# Mutating a nanobody against a Stenotrophomonas META domain protein

The surface this nanobody covered, on a META domain-containing protein from Stenotrophomonas, was built mainly from β-strands. They displayed an isoleucine, a histidine and several threonines, bordered by an arginine in a loop and an aspartate in a helix.

Target sequence: MLGWAEGSPAWLDSTYPTAKETGMILSRIFALLLATTPAGLAAASDASDLQRLQAYEWHLTHAVDSNGKRLDALFIASDPPVGLLFRGTSANVLNLCNGMGGPYTLKDSQLTLGSMEQNLKGCFGAKGEQETEAKRRILGTSTLIMGRAGPLTLHTARGDTLVFAPVPLKNR

Starting nanobody: QLQLVESGGGLVQAGGSMRLSCAASRNIDNDLMGWHRQAPGKQRELVAKIFRTYTKYADSVKGRFTISRDNTKNTVYLQMNSLKVEDTAVYYCAAFDPDTVEQYWGQGTQVTVSS

Modelled complex:
């Protein structure tokens, strides 16, 4: 974390700089200070996470509840895994019986997938159960936890851990 | 590998306070840290979690319990105030490592609240 360890630069307080040089110096100092404050660190983390969210399609690989019990209804072996896609301010939940899409927000590592619109196809058997569980577990507000090199994890309000692997947006 | 060691549990009178500590064997700045509890005959439940600056609590403990961390000591705390008999449980520290996608648990510490 950058902090005040370096203090004010000596050239800031001992010279008679032009207004442009002074504005430049203060702008750079302000930007660094903002990035190291609690609010600035949270915003920078959210911005970095948002960029990564939007860089990939995300496919569910693991899902357990707060007791470590696997959420088997989310997985159908013959089907593509449940997916997430983020574009701009919109998110989609993919590979369910009915497509779902709607707005999302990310603030302070909290990912909110709000009310989503979907088609109203009849969904039978395992696909119907999968859709019900996906809505129950994925919609709402979760803690977004991104590993440095790969997976996206949603830790839900009820304590579920849902892990997604990145997939390139342009599949070949 | 991450090891988690809880301390601070014991017997306390209802209405009293207790602070649990969880010392981690490595830096936990980017881990999801939490406290869970399991009362006799019940399933383990999330009590509190902390990730970066975000904290969240179970409804049953809001306003009474506070989770915090000291990243210079790799330690997470649970301050428990206004304790109730219903808070009696084994309390577990938990860590989720987002880089390895692994969940770690401490061995647990007993908290017993007497009336």

Every verdict on binding came from a computed assessment of a predicted structure, with nothing measured. Each design was made from the best so far, called the current lead, and compared with it. Residues are numbered sequentially along each chain, not by an antibody scheme.

## Design 1: Leu32Arg, Arg52Tyr and Tyr54Ser

Together, Leu32Arg, Arg52Tyr and Tyr54Ser were predicted to be strongly deleterious. In the starting binder, Leu32 in CDR1 lay against target Ile145 and His155, while in CDR2, Arg52 formed a salt bridge with target Asp49 and Tyr54 hydrogen-bonded to target Gln110. The variant could not be placed reliably, and no single mutation could be blamed.

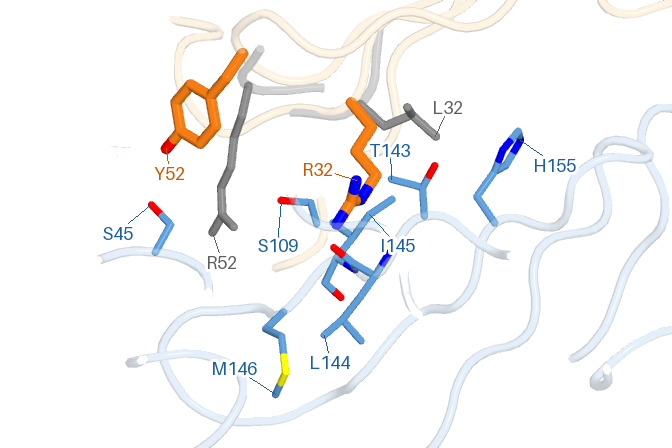
Leu32Arg and Arg52Tyr overlaid on the earlier pose, with old side chains gray, new ones orange, and target residues including Ser45, Ile145 and His155 blue. The close-ups each come from a single predicted structure, whose polar contacts are dashed; the text goes by what most predictions agree on, which may be fewer bonds.

## Design 2: Leu32Phe and Tyr54Phe

Predicted affinity fell sharply with Leu32Phe and Tyr54Phe. One put a bulky ring where leucine had met target Ile145 and His155, and the other removed the hydroxyl from the ring beside target Gln110. Crowding at position 32 was plausible, but there was no dependable complex to confirm it.

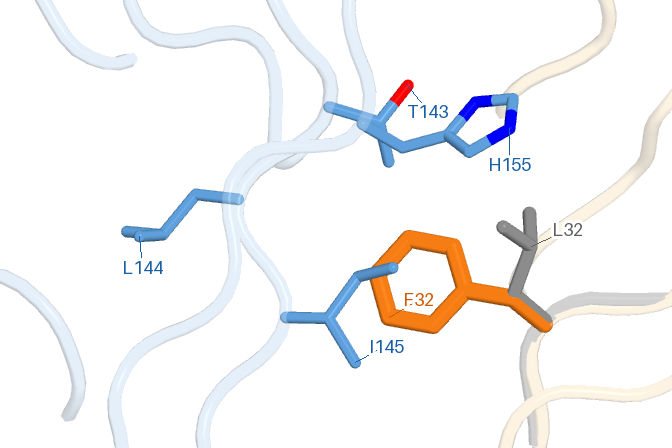
Leu32Phe overlaid on the earlier pose, near target Ile145 and His155.

## Design 3: Phe51Tyr

Phe51Tyr was predicted to be beneficial, and this design became the current lead. Both rings at this CDR2 position rested against target Ser109, Thr143 and Ile145. A hydroxyl may suit that partly polar patch, but it made no new hydrogen bond, so the contacts did not explain the gain.

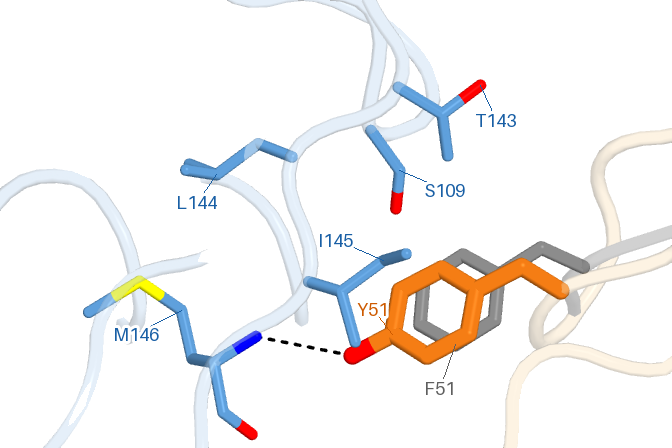
Phe51Tyr beside target Ser109, Thr143 and Ile145.

## Design 4: Tyr51Val, Arg52Phe and Asp99Gln

The combination of Tyr51Val, Arg52Phe and Asp99Gln was expected to hurt badly. It removed the ring at position 51 and the charges behind two salt bridges, from binder Arg52 to target Asp49 and from Asp99 in CDR3 to target Arg148. No trustworthy binding arrangement emerged.

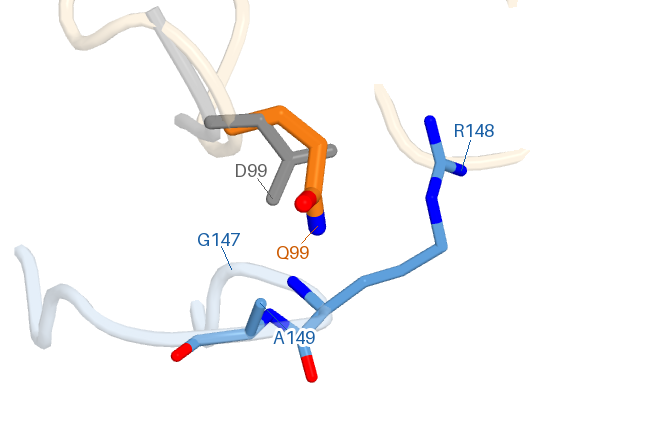
Asp99Gln overlaid on the earlier pose, near target Gly147, Arg148 and Ala149.

## Design 5: Arg52Gly

Arg52Gly alone lowered predicted affinity. The arginine had touched Ser45 and paired with Asp49 on the target's helix, whereas glycine made no lasting contact. The binder shifted, and its framework Arg44 gained a hydrogen bond to the backbone of target Ser66, apparently too little to compensate.

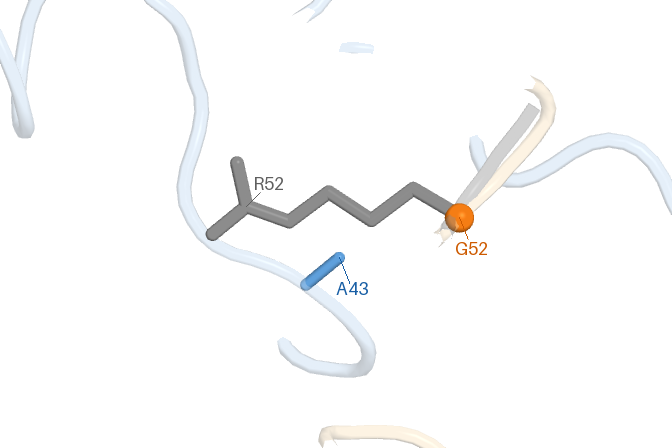
Arg52Gly near target Ala43, with the old binder overlaid on the new pose.

## Design 6: Tyr51Met

With Tyr51Met, predicted affinity dropped steeply. Tyrosine had covered target Ser109, Thr143 and Ile145, but the variant's placement was uncertain. Since methionine is hydrophobic but flexible, the result suggested that the ring's flat, rigid shape mattered.

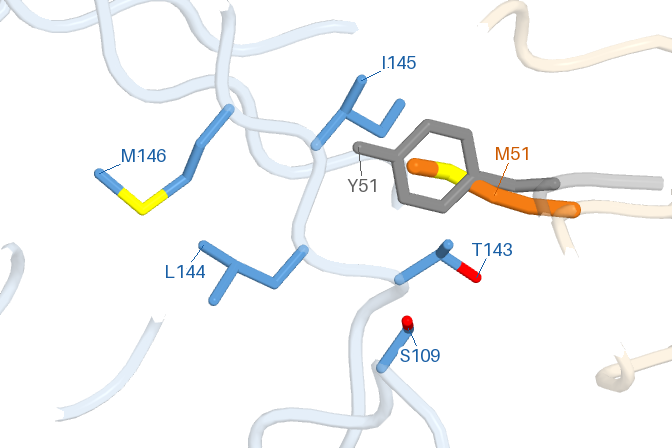
Tyr51Met with target Ser109, Thr143 and Ile145.

## Design 7: Lys49Ser, Asp99Gln and Val101Asn

Lys49Ser, Asp99Gln and Val101Asn were predicted to be highly deleterious as a set. In the current lead, Lys49 in CDR2 hydrogen-bonded to target Thr143 and His155, Asp99 paired with target Arg148, and Val101 in CDR3 nestled against target Pro151 and Val163. Two charges and a nonpolar side chain went at once, leaving no reliable model of the complex.

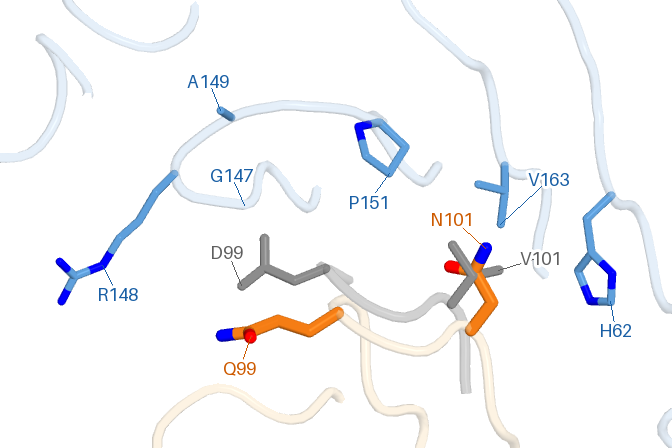
Asp99Gln and Val101Asn near target Arg148, Pro151 and Val163.

## Design 8: Asp99Ala

Asp99Ala by itself caused a large fall in predicted affinity. Aspartate had held target Arg148 through both a salt bridge and a backbone hydrogen bond, while alanine only grazed target Pro151. Elsewhere, binder Lys49 lost its bond to the backbone of target His155, and binder Arg52 gained one to that of target Met146. The carboxylate appeared to anchor CDR3 to the target's loop.

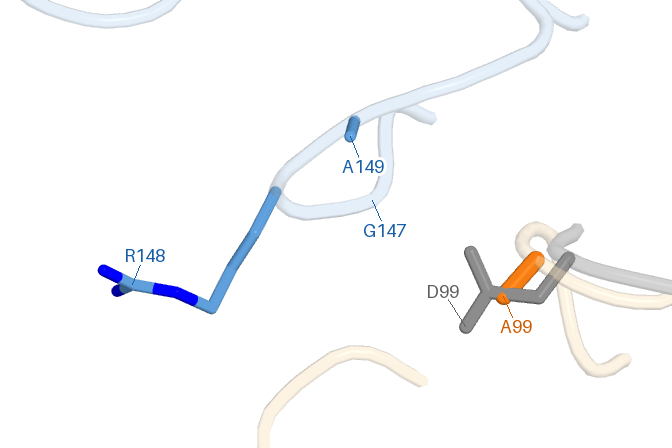
Asp99Ala beside target Gly147, Arg148 and Ala149.

## Design 9: Tyr51Phe, Asp99Arg and Val101Leu

Combining Tyr51Phe, Asp99Arg and Val101Leu was expected to hurt severely. Binder Phe51 kept the ring's contacts, and Leu101 added target Leu12 to valine's partners, but Arg99 found no stable partner and the binder moved. Repulsion from target Arg148 was a likely contributor, though it was not tested separately.

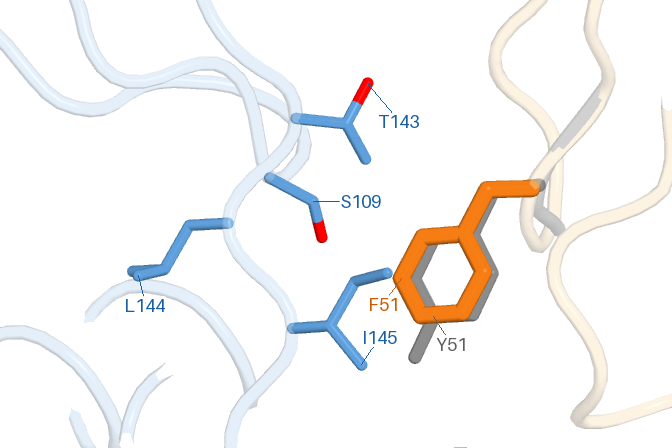
Tyr51Phe near target Ser109, Thr143 and Ile145, with the old binder overlaid on the new pose.

## Design 10: Asp29Ile, Asn30Glu and Phe96Tyr

Asp29Ile, Asn30Glu and Phe96Tyr were predicted to be neutral overall and were not kept. In CDR1, position 29 made no persistent contact either way, and position 30 lost only a faint brush with the target's Met146 to Arg148 loop. In CDR3, Tyr96 stayed against target Thr153 and Thr161 and added a hydrogen bond to Thr153.

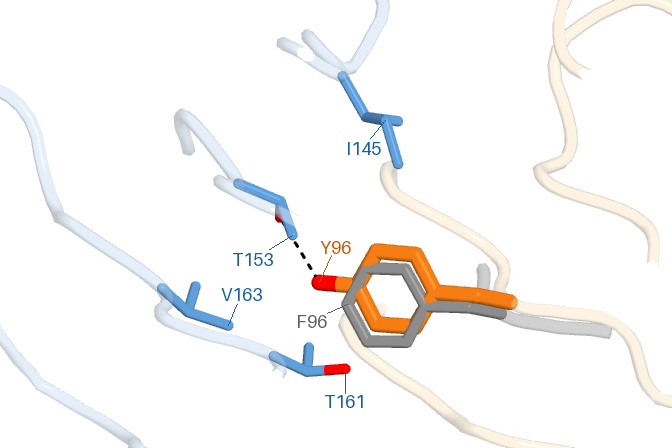
Phe96Tyr beside target Thr153 and Thr161.

## Design 11: Leu32Thr

Predicted affinity fell a long way with Leu32Thr. The smaller, polar threonine hydrogen-bonded to target His155 but gave up leucine's contact with target Ile145. The binder shifted, and its Lys49 traded bonds with target Thr143 and His155 for one to the backbone of target Gly159. Leucine's nonpolar fit may therefore have kept its neighbours aligned.

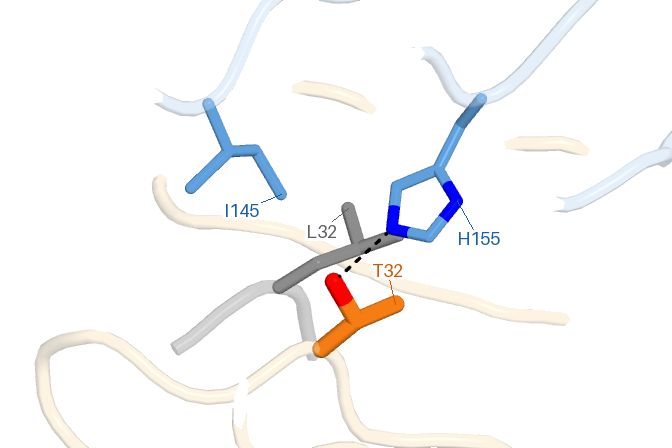
Leu32Thr with target Ile145 and His155.

## Design 12: Leu32Ile and Pro98His

The pair Leu32Ile and Pro98His was predicted to be strongly deleterious. Both original residues had touched target Ile145, and Pro98 in CDR3 also met target Gly147. Isoleucine branches closer to the backbone than leucine, and histidine is larger and more polar than proline. Either could have spoiled the fit, but the modelled complex was too uncertain to tell.

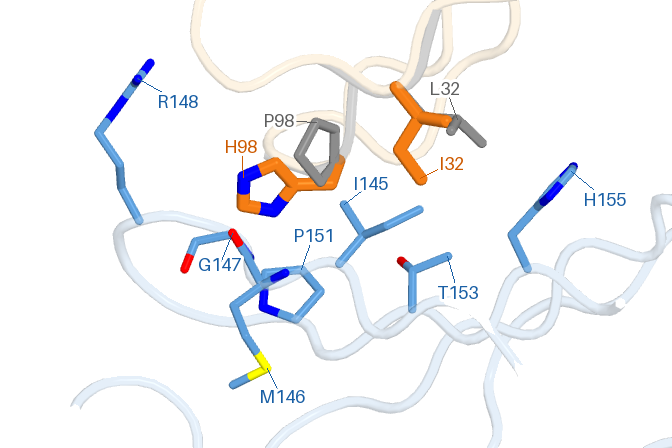
Pro98His and Leu32Ile overlaid on the earlier pose, near target Ile145, Gly147 and His155.

## Design 13: Tyr51Phe and Asp99Glu

Tyr51Phe with Asp99Glu was expected to hurt. The binder's longer Glu99 kept the backbone hydrogen bond to target Arg148 but lost the salt bridge, while Phe51 touched the same residues as tyrosine. Because Tyr51Phe also undid an earlier gain, the cost of glutamate itself remained unclear.

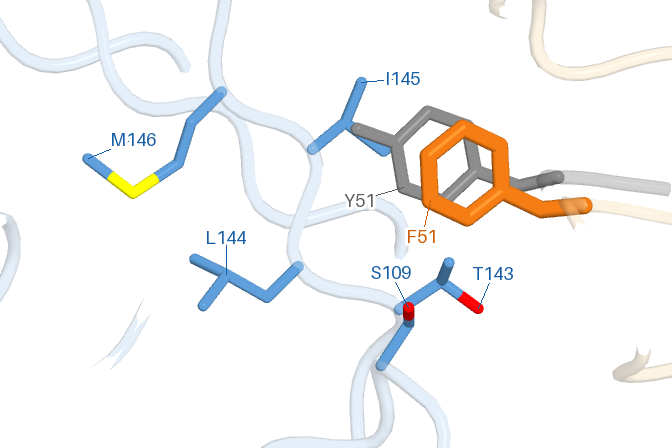
Tyr51Phe beside target Ser109, Thr143 and Ile145.

## Design 14: Tyr54Phe and Tyr57Glu

Predicted affinity rose with Tyr54Phe and Tyr57Glu, and both joined Tyr51 in the current lead. Binder Phe54 still leaned on target Asp108 and Gln110 but lost the hydrogen bond to Gln110. Position 57, also in CDR2, had no sustained contact before or after, so the contacts left the gain unexplained. In hindsight, Leu32Phe became the likelier culprit in design 2.

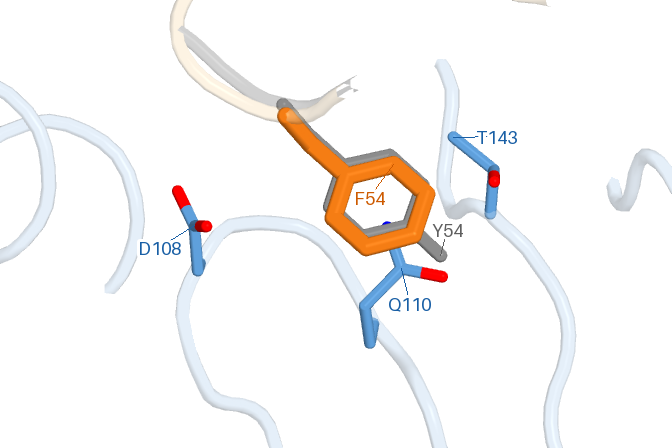
Tyr54Phe with target Asp108, Gln110 and Thr143.

## Design 15: Pro98Ala

Pro98Ala left predicted affinity about the same, and proline was retained. Its ring had lain along target Ile145, Met146 and Gly147, which alanine only skimmed. That close contact seemed dispensable, at least when the replacement was small.

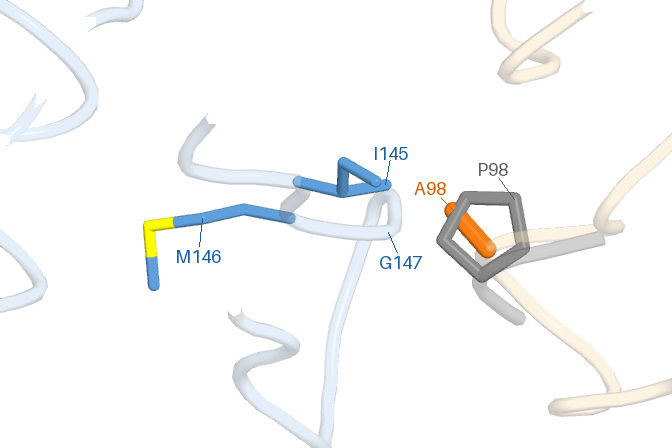
Pro98Ala beside target Ile145, Met146 and Gly147.

## Design 16: Thr53Ser, Phe96Tyr and Gln103Trp

Thr53Ser, Phe96Tyr and Gln103Trp were together expected to help, and all entered the current lead. Where glutamine had made no stable contact, Trp103 in CDR3 lay against target His155 and hydrogen-bonded to target Thr161. Binder Tyr96 gained a contact with target Ile145 and a bond to target Thr153. In CDR2, Ser53 lost threonine's bond to target Asp108, Phe54 left that same residue, and Arg52 regained a bond to target Ser109.

Tryptophan's broad ring and hydrogen-bond donor offered an attractive explanation, but no design isolated it.

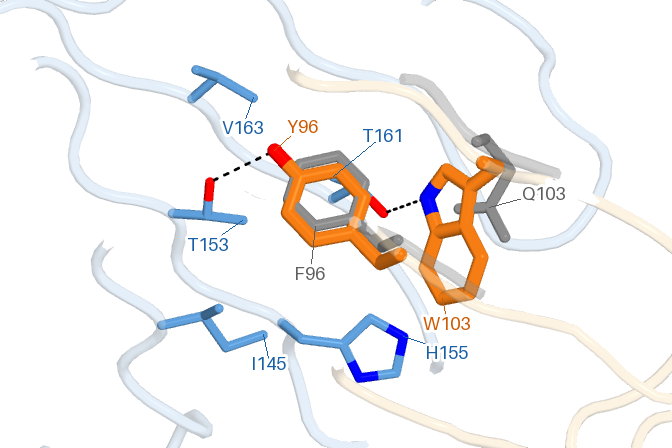
Phe96Tyr and Gln103Trp near target Ile145, Thr153, His155 and Thr161.

## Design 17: Tyr51Asp

Tyr51Asp sent predicted affinity sharply down. Aspartate hydrogen-bonded to target Ser109 and still touched Thr143, but no longer reached Ile145. The binder shifted, and its Tyr96 also lost target Ile145. A short, charged side chain was apparently a poor substitute for a ring over this partly nonpolar patch.

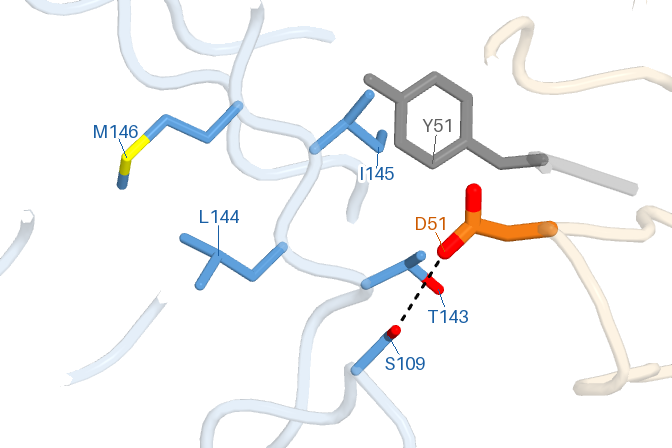
Tyr51Asp with target Ser109, Thr143 and Ile145.

## The final nanobody

Design 16 was the best overall, with predicted binding far better than the start. It carried Phe51Tyr, Thr53Ser, Tyr54Phe, Tyr57Glu, Phe96Tyr and Gln103Trp.

Final sequence: QLQLVESGGGLVQAGGSMRLSCAASRNIDNDLMGWHRQAPGKQRELVAKIYRSFTKEADSVKGRFTISRDNTKNTVYLQMNSLKVEDTAVYYCAAYDPDTVEWYWGQGTQVTVSS

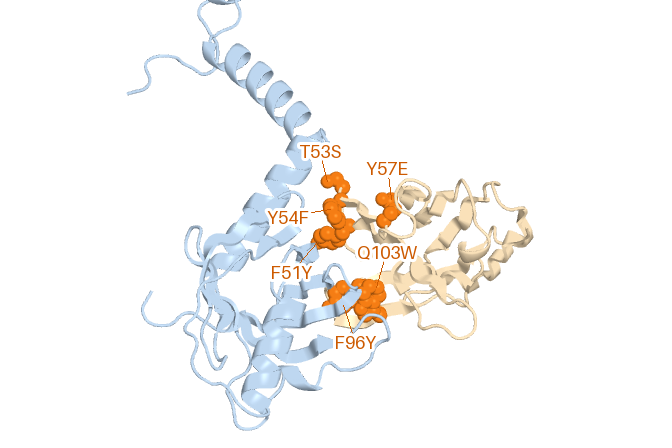
The final complex, with the target pale blue, the binder pale orange and the mutated side chains as orange spheres.

## What this target wants from a binder

On the strands, the predictions favored covering target Ile145 with leucine at binder position 32 and an aromatic ring at 51, preferably tyrosine. At the edges they favored complementary charges, with binder Asp99 facing target Arg148 and binder Arg52 facing target Asp49. Removing the aspartate had the larger predicted cost.

The best model also kept binder Lys49 bonded to target Thr143 and His155, and binder Val101 against target Pro151 and Val163. Its Phe54 met target Gln110, while its Tyr96 and Trp103 combined ring contacts with hydrogen bonds to target threonines. These positions were only changed in groups, so their individual preferences were less certain.

The predictions argued against losing the ring at binder position 51, replacing Leu32, or removing either edge charge, whereas Pro98 tolerated alanine. They also disfavored trading nonpolar contact for a hydrogen bond: binder Thr32 and Asp51 each gained a bond, lost target Ile145 and had much lower predicted affinity.